Researcher: How does an antibody grip a surface where arginines and acidic residues lie interspersed with small nonpolar patches? That is the problem at this site on an antibiotic biosynthesis monooxygenase from Actinomycetota.

The target sequence is: MAARGRVVFLVRVAPEKADAFLAAYEQVRHDVARGVPGHVRDQVCRSATDPEQWLITSEWDALEDFEAWERSPEHVDLVRPLRACFTDARSLRFTVVAETTRATPAPLPVP

The starting antibody Fv is: VH: QVQLVQSGAEVKKPGASVKVSCKAFGYTFTIFLMHWVRQAPGQGLEWVGWIYPKNGKTNYAQKFQGRVTMTRDTSISTAYMELSRLRSDDTAVYYCARFPFDGSDSYIWGQGTMVTVSS VL: DIQMTQSPSSVSASVGDRVTIACRASESIGPFLNWYQQRPGKAPQLLIYAASRLASGVPSRFSGSGSGTDFTLTINSLQPEDFATYYCQQRFSSRPTFGGGTKLEIK

In silico complex, binder last:
């Protein structure tokens, strides 16, 4: 089983473009989730301290699934409205080495 | 190492065709667009088009539409550009290239192939 | 297609000078602009990607700025090896286009 991939896309968006950025993300997010092989999930996050700093992070069955998607001609055209909102962009790619998720609480003893 | 190696220089007469090859080494050929760019002597860089080797899909600059054909052979990791009905102003160095994608500096250019069209 | 306009077309400068080269896109391209250096007889080499990010191995005297339609490449403290032609390239659309080039001559 291939290790999961994690992609971190650090982007800056001028404050007056924040609504346009989120609208662009809304236009593409469900098509990506439904139609792109290997896509598991993504999140758009805004910095707690710098209103121009955003994070788009995504998880993939394998990092190579993301790389195939990113390089495809379909990707460039699909994400064009999103990319138009950025003033800066940096992409970081990771292979997941370890993962911890919320545990299901143990049942309490019955009296 | 990652590299692109192109076929050798060509001399052609007007009206002929030329086919330039570009062999990829050290990376997964099928999952990157392969671009072609030309540069006439003393002139700037001019994008010709791309091919996506995975499925053979192409996109050509309008100026070359109808005269350029890009193909590939995935079994030997090689891309091809054929330019037909050559004119003297097609004299140029032709490069294959893999350009940086968003947020990355990963790229490679071939060494270039001189194509000379003279009568 | 997105048109890229570079200025000036050529510049002469002395070693140690600061040189600025401009590039303008015909429509907004976000930060998706590359700068290349090309020495005579050689393939282009990447200097700057994403408008402002320095490529691996490129000296820190090179810097880029801009987003949207207006971009600049700056060379601080010009060195003799910086004699070359410089090109901008947009990577916003699926049809990447280049500027006309700026030839830098060192005196």
């Amino acid at each position: 089983m291939a290790a999961r991939g994690r992609v971190v896309f650090l982007v800056r968006v001028a404050p007056e473009k924040a609504d346009a950025f989120l609208a662009a993300y809304e236009q593409v997010r469900h098509d990506v989730a439904r139609g792109v092989p290997g896509h598991v999930r993504d999140q758009v996050c805004r910095s707690a301290t710098d209103p121009e700093q955003w994070l788009i992070t995504s998880e993939w069955d394998a990092l190579e699934d993301f790389e195939a998607w990113e390089r495809s001609p379909e990707h460039v055209d699909l994400v064009r409205p999103l990319r138009a909102c950025f003033t800066d962009a940096r992409s970081l790619r990771f292979t997941v080495v370890a993962e911890t998720t919320r545990a299901t609480p143990a049942p309490l003893p019955v009296p | 190492q990652v590299q692109l190696v192109q076929s050798g220089a060509e001399v052609k007469k007007p009206g002929a065709s030329v086919k330039v090859s570009c062999k990829a080494f050290g990376y997964t050929f099928t999952i990157f667009l392969m671009h072609w760019v030309r540069q006439a002597p003393g002139q700037g860089l001019e994008w010709v088009g791309w091919i996506y080797p995975k499925n053979g899909k192409t996109n050509y600059a309008q100026k070359f539409q109808g005269r350029v054909t890009m193909t590939r052979d995935t079994s030997i990791s090689t891309a091809y550009m054929e330019l037909s009905r050559l004119r003297s102003d097609d004299t140029a160095v032709y490069y294959c290239a893999r350009f940086p994608f968003d947020g990355s500096d990963s790229y490679i250019w071939g060494q270039g192939t001189m194509v000379t069209v003279s009568s | 297609d997105i048109q890229m306009t570079q200025s000036p077309s050529s510049v002469s400068a002395s070693v140690g000078d600061r040189v600025t080269i401009a590039c303008r896109a015909s429509e907004s391209i976000g930060p998706f602009l590359n700068w290349y250096q090309q020495r005579p007889g050689k393939a282009p080499q990447l200097l700057i990607y994403a408008a402002s990010r320095l490529a691996s191995g490129v000296p820190s005297r090179f810097s880029g700025s801009g987003s949207g339609t207006d971009f600049t490449l700056t060379i601080n403290s010009l060195q003799p090896e910086d004699f070359a032609t410089y090109y901008c390239q947009q990577r916003f659309s699926s049809r990447p286009t280049f500027g006309g080039g700026t030839k830098l001559e060192i005196k």

Modeller: All structures and effects here are computed, not measured, with each effect reflecting how a structure prediction rates the interface. H: and L: mark the binder's heavy and light chains, and unprefixed residues belong to the target. Numbering runs sequentially along each chain. Each variant is compared with the parent sequence, the best design up to that point.

Researcher: What does L:S93R do in CDR-L3?

Modeller: L:Ser93 only grazes Val76 and Arg80, and the substitution is predicted to weaken binding. The new arginine lies against Arg80, while the salt bridge between L:Glu27 and Arg80 disappears. Crowding like charges together probably disturbs that pairing.

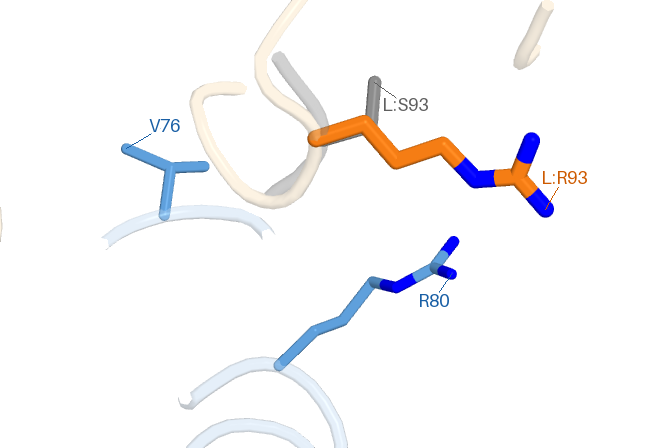
L:S93R beside Val76 and Arg80, with the old side chain gray, the new one orange and target residues blue. The close-ups each come from a single predicted structure, whose polar contacts are dashed; only those that persist from model to model count as bonds in the text.

Researcher: And H:F101Q, where the CDR-H3 phenylalanine rests against Glu70?

Modeller: That is expected to help, and it enters the parent sequence. Glutamine lightly touches Glu70 and Arg71, H:Ile31 gains contact with Arg71, and H:Asp102 leaves Phe9. A polar amide may suit this charged stretch of helix better than a hydrophobic ring.

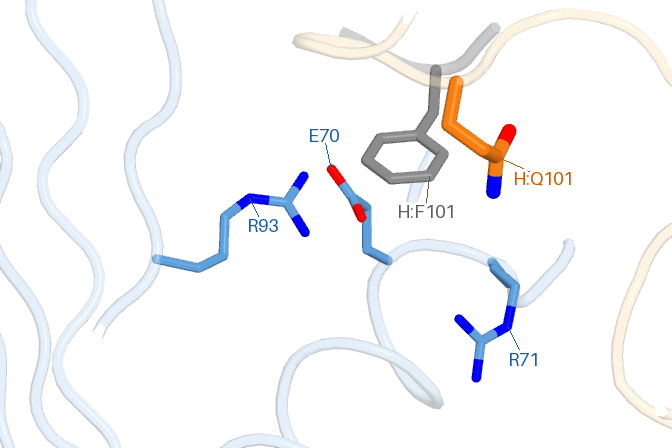
H:F101Q with Glu70, Arg71 and Arg93.

Researcher: H:Trp50 in CDR-H2 sits against Pro73, in a target loop. How does H:W50L fare?

Modeller: Binding is predicted to weaken. Leucine finds no lasting contact with the target. Elsewhere, the changes include a new backbone hydrogen bond between H:Gly103 and Ser91 and a lost hydrogen bond between L:Ser94 and Asp77. The likeliest cost is removing the broad aromatic face from the proline.

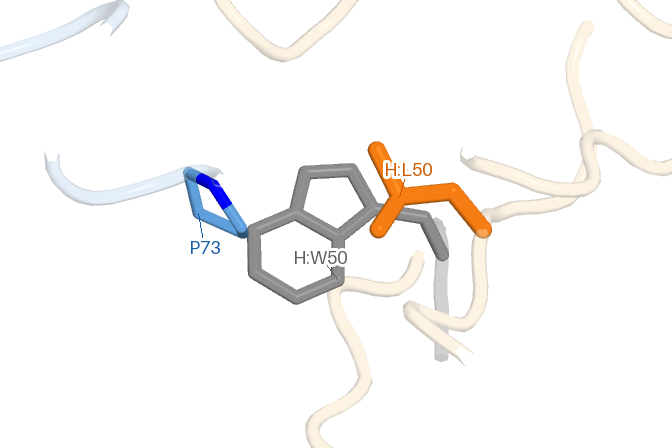
H:W50L next to Pro73.

Researcher: What about valine there, H:W50V?

Modeller: It too is expected to hurt, so tryptophan stays. Valine makes no steady contact, and H:Leu33 replaces H:Ile31 against Arg71. Both aliphatic replacements seem too short to reach Pro73, however hydrophobic they are.

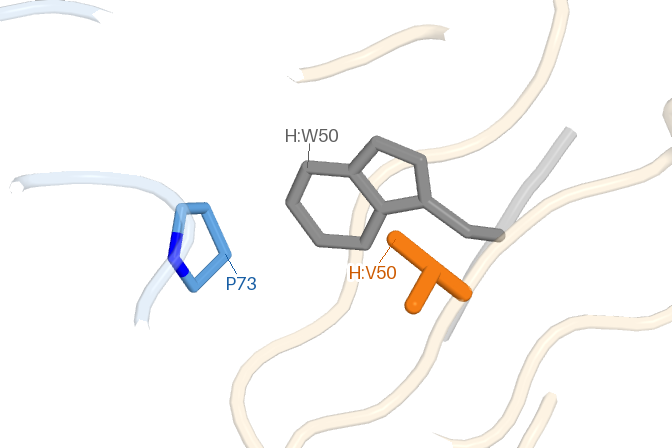
H:W50V next to Pro73.

Researcher: In CDR-L1, L:Gly30 just brushes Arg83 and Phe86. What happens with L:G30W?

Modeller: The substitution is predicted to weaken binding greatly. The antibody can no longer be placed confidently on the target, so there are no new contacts to interpret. There may be no room for tryptophan, or the loop may need glycine's backbone freedom.

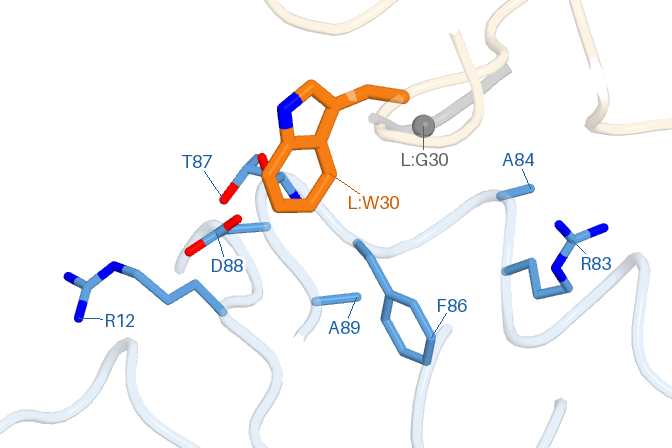
L:G30W laid onto the parent's pose, near Arg83, Phe86 and Thr87.

Researcher: How about L:F92W in CDR-L3?

Modeller: L:Phe92 lies across Arg80, Arg83 and Ala84 on a helix, and its backbone hydrogen-bonds to Arg83. Enlarging the ring is expected to hurt. Tryptophan keeps the Arg83 and Ala84 interactions but loses Arg80, as does L:Glu27. The heavy chain's contacts also shift, with H:Leu33 leaving Pro73 and CDR-H1 reaching Glu64, Glu67 and Ala68. The extra bulk may alter how the whole antibody sits.

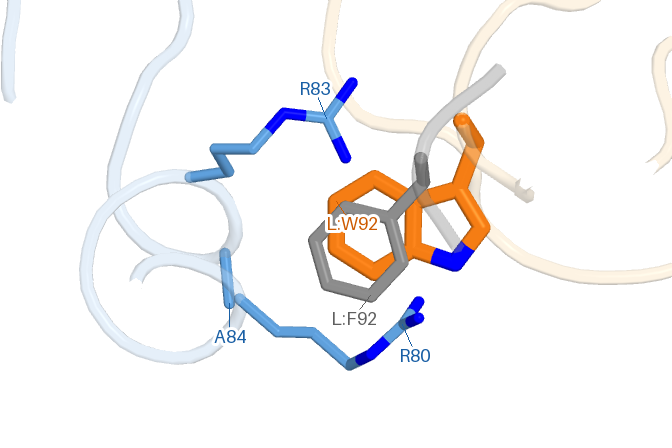
L:F92W with Arg80, Arg83 and Ala84.

Researcher: L:Phe32 contacts Arg83, Phe86 and Ala89. What is the effect of L:F32L?

Modeller: This CDR-L1 substitution is expected to hurt badly, and no reliable bound arrangement emerges. Judging from the parent, the ring spans a patch between helix and strand that leucine probably cannot fill.

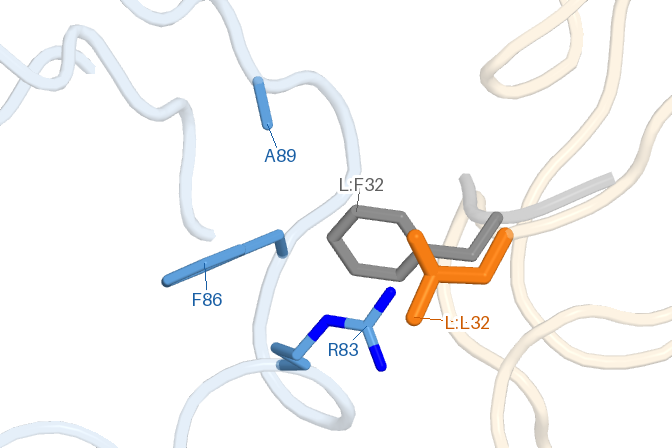
L:F32L laid onto the parent's pose, with Arg83, Phe86 and Ala89.

Researcher: The heavy chain has its own phenylalanine, H:Phe32 in CDR-H1, lying against Arg71. What does H:F32W do?

Modeller: Predicted binding is essentially unchanged, and the parent sequence keeps phenylalanine. Tryptophan also rests on Arg71, suggesting that either aromatic face can serve this arginine.

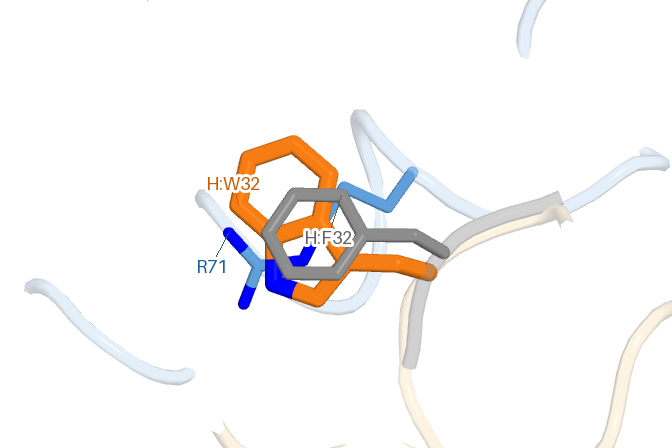
H:F32W beside Arg71.

Researcher: Its neighbour H:Ile31 also leans on Arg71. What about H:I31G?

Modeller: This variant is predicted to strengthen binding and becomes the parent sequence. The side-chain contact gives way to a hydrogen bond between the glycine backbone and Arg71. Removing the branched side chain plausibly lets the main chain approach or turn toward the arginine.

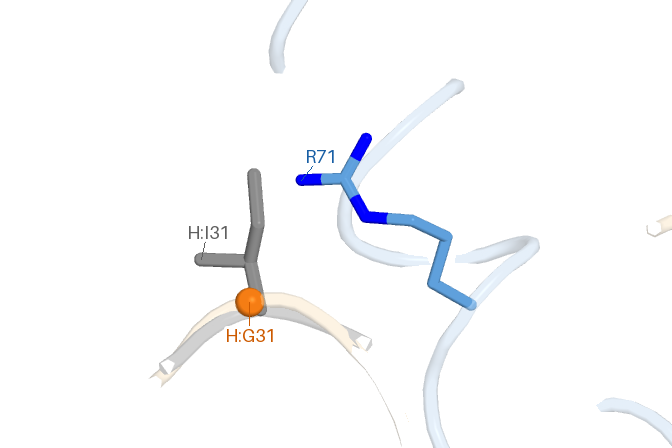
H:I31G beside Arg71.

Researcher: What follows from reversing a charge in CDR-H3 with H:D102K?

Modeller: H:Asp102 forms a salt bridge with Arg83, and its backbone hydrogen-bonds to Arg93. The reversal is expected to hurt. Lysine gains a hydrogen bond to His75, but gives up both earlier interactions and puts its positive charge beside Arg83. The new bond apparently cannot make up for that.

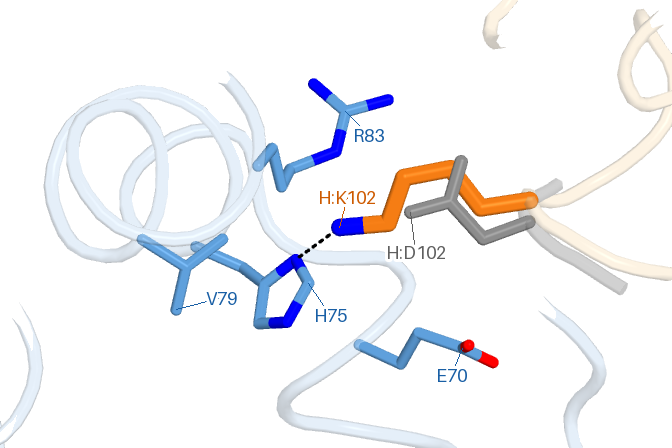
H:D102K among Glu70, His75, Val79 and Arg83.

Researcher: L:Ser94 in CDR-L3 now makes only glancing contact with Val76 and Asp77. How does L:S94P come out?

Modeller: Binding is predicted to weaken sharply. Proline settles against Val76, but the salt bridge between H:Lys57 and Glu74 is lost. Proline's restricted backbone may reshape the loop and shift the neighbouring heavy chain, though the contacts alone do not explain so large an effect.

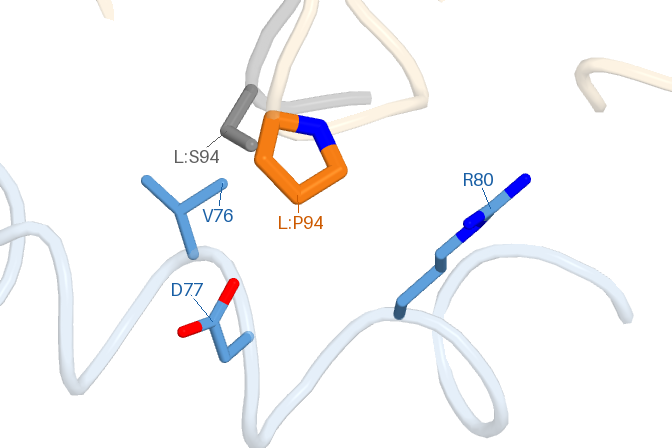
L:S94P with Val76, Asp77 and Arg80.

Researcher: And L:R53Y, in CDR-L2?

Modeller: L:Arg53 faces a target strand, forming a salt bridge with Asp88 and a hydrogen bond to the Ala89 backbone while lying against Arg90. Tyrosine is expected to help, and it is carried into the parent sequence. It hydrogen-bonds to Asp88 and rests against both Asp88 and Arg90. Relief from repulsion with Arg90, together with the ring's packing, probably outweighs the lost salt bridge.

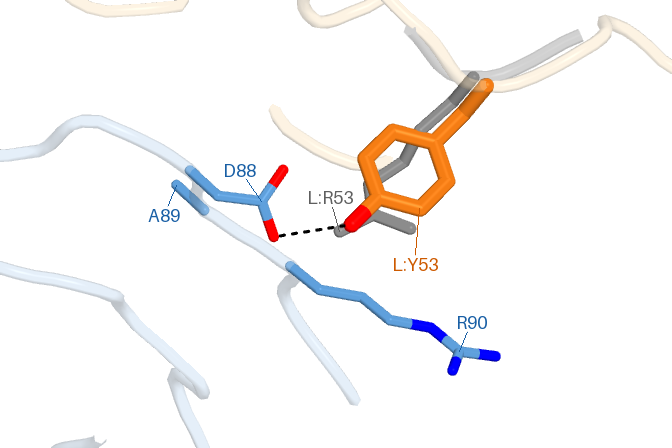
L:R53Y with Asp88, Ala89 and Arg90.

Researcher: Returning to H:Phe32 and its contact with Arg71, what does H:F32M do?

Modeller: Methionine is predicted to weaken binding. It still touches Arg71, but the H:Gly31 backbone loses its hydrogen bond to that residue. A flat ring may hold the arginine in position better than a flexible chain does.

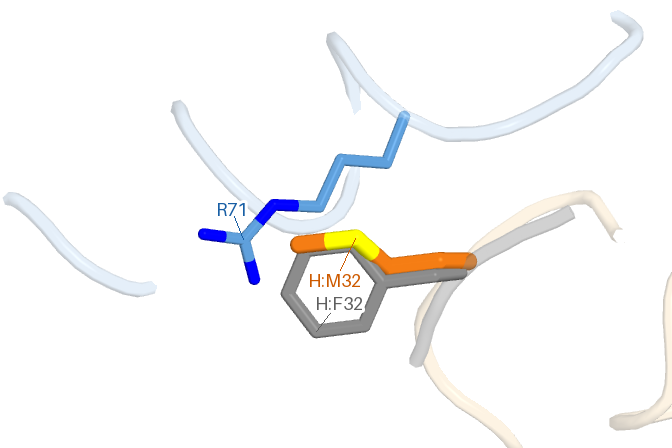
H:F32M beside Arg71.

Researcher: And replacing the same ring with leucine, H:F32L?

Modeller: That is expected to hurt a great deal. Leucine also touches Arg71, and the H:Gly31 hydrogen bond is again lost, while L:Ser94 gains contact with Val76. Since tryptophan is tolerated, the pattern suggests a cation–π interaction, the attraction between a positive group and an aromatic face. The contacts leave unclear why leucine fares worse than methionine.

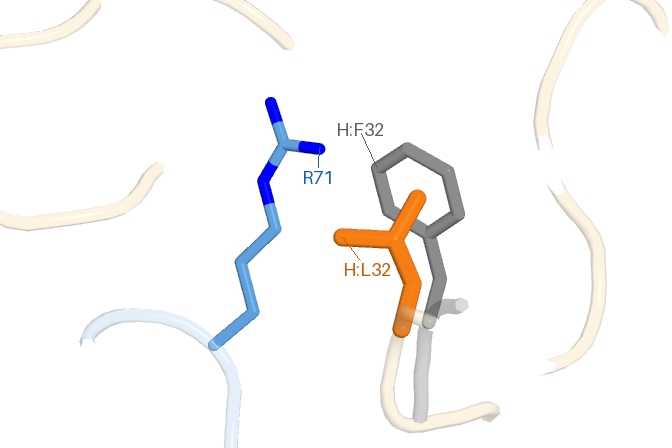
H:F32L beside Arg71.

Researcher: L:Pro31 in CDR-L1 nestles against Phe86, Thr87 and Asp88. What about L:P31L?

Modeller: It is predicted to weaken binding substantially. Leucine keeps Phe86 and Asp88 but trades Thr87 for Ala89. Around it, L:Phe32 loses Ala89, L:Tyr53 loses Arg90, and the framework residue L:Ser67 loses Thr87. The compact, rigid proline seems to let its neighbours sit closely along the strand.

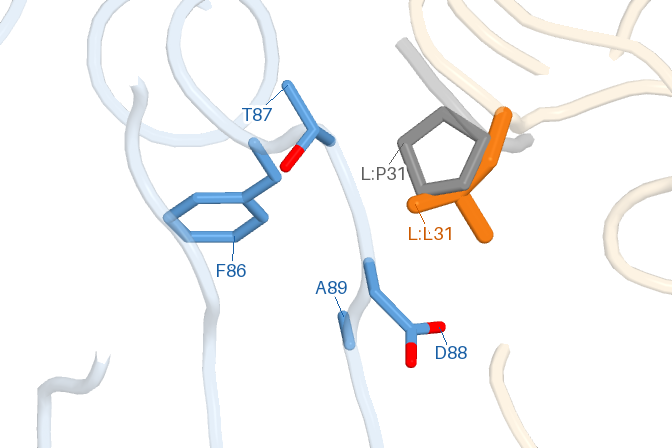
L:P31L with Phe86, Thr87, Asp88 and Ala89.

Researcher: What does H:D102Y do to the position that pairs with Arg83 and bonds to Arg93?

Modeller: Tyrosine is expected to hurt severely, and the complex is too uncertain for its contacts to be read. Like lysine, it removes the negative charge facing Arg83, and its rigid ring may be harder to accommodate.

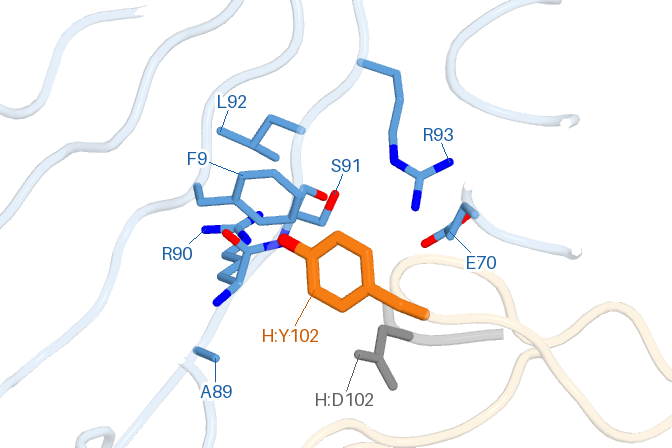
H:D102Y laid onto the parent's pose, near Phe9, Glu70, Ser91 and Arg93.

Researcher: Which design ranks best overall?

Modeller: The one carrying H:I31G+H:F101Q+L:R53Y. Together these substitutions are predicted to strengthen binding greatly over the start, and the interface is modelled with confidence. In this complex, H:Gln101 hydrogen-bonds to the Glu70 backbone and lies against Arg71.

Its sequence is: VH: QVQLVQSGAEVKKPGASVKVSCKAFGYTFTGFLMHWVRQAPGQGLEWVGWIYPKNGKTNYAQKFQGRVTMTRDTSISTAYMELSRLRSDDTAVYYCARFPQDGSDSYIWGQGTMVTVSS VL: DIQMTQSPSSVSASVGDRVTIACRASESIGPFLNWYQQRPGKAPQLLIYAASYLASGVPSRFSGSGSGTDFTLTINSLQPEDFATYYCQQRFSSRPTFGGGTKLEIK

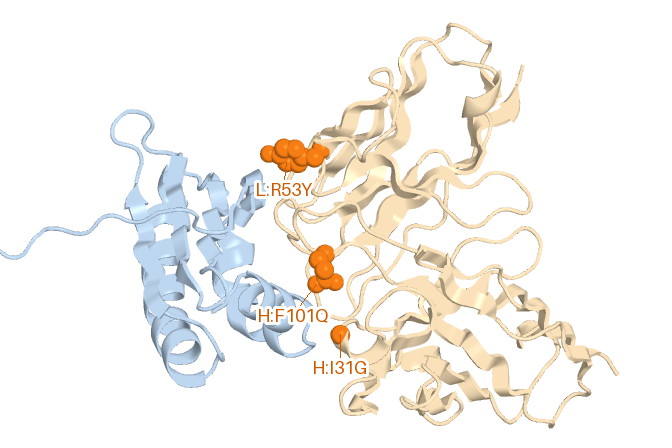
The whole final complex, with the target pale blue, the binder pale orange and side chains that differ from the start as orange spheres.

Researcher: So what does this target want from a binder?

Modeller: The predictions favor meeting its arginines with acids and aromatic rings. H:Asp102 pairs with Arg83 and L:Glu27 with Arg80, while L:Phe32 and L:Phe92 pack around Arg83. Arg71 is best served by an aromatic residue at H:32, glycine at H:31 and a polar glutamine at H:101. Where Asp88 and Arg90 sit side by side, a neutral tyrosine at L:53 engages both. Pro73 calls for the broad ring of H:Trp50, with H:Lys57 pairing with Glu74 nearby, and the stretch from Phe86 to Asp88 suits the compact L:Pro31.

They disfavor positive charges beside Arg80 or Arg83, tyrosine in place of H:Asp102, and aliphatic replacements for the rings at H:32, H:50 and L:32. They also argue against extra bulk at L:30, L:31 and L:92, and against proline at L:94, where a change in one side chain may unsettle contacts well beyond it.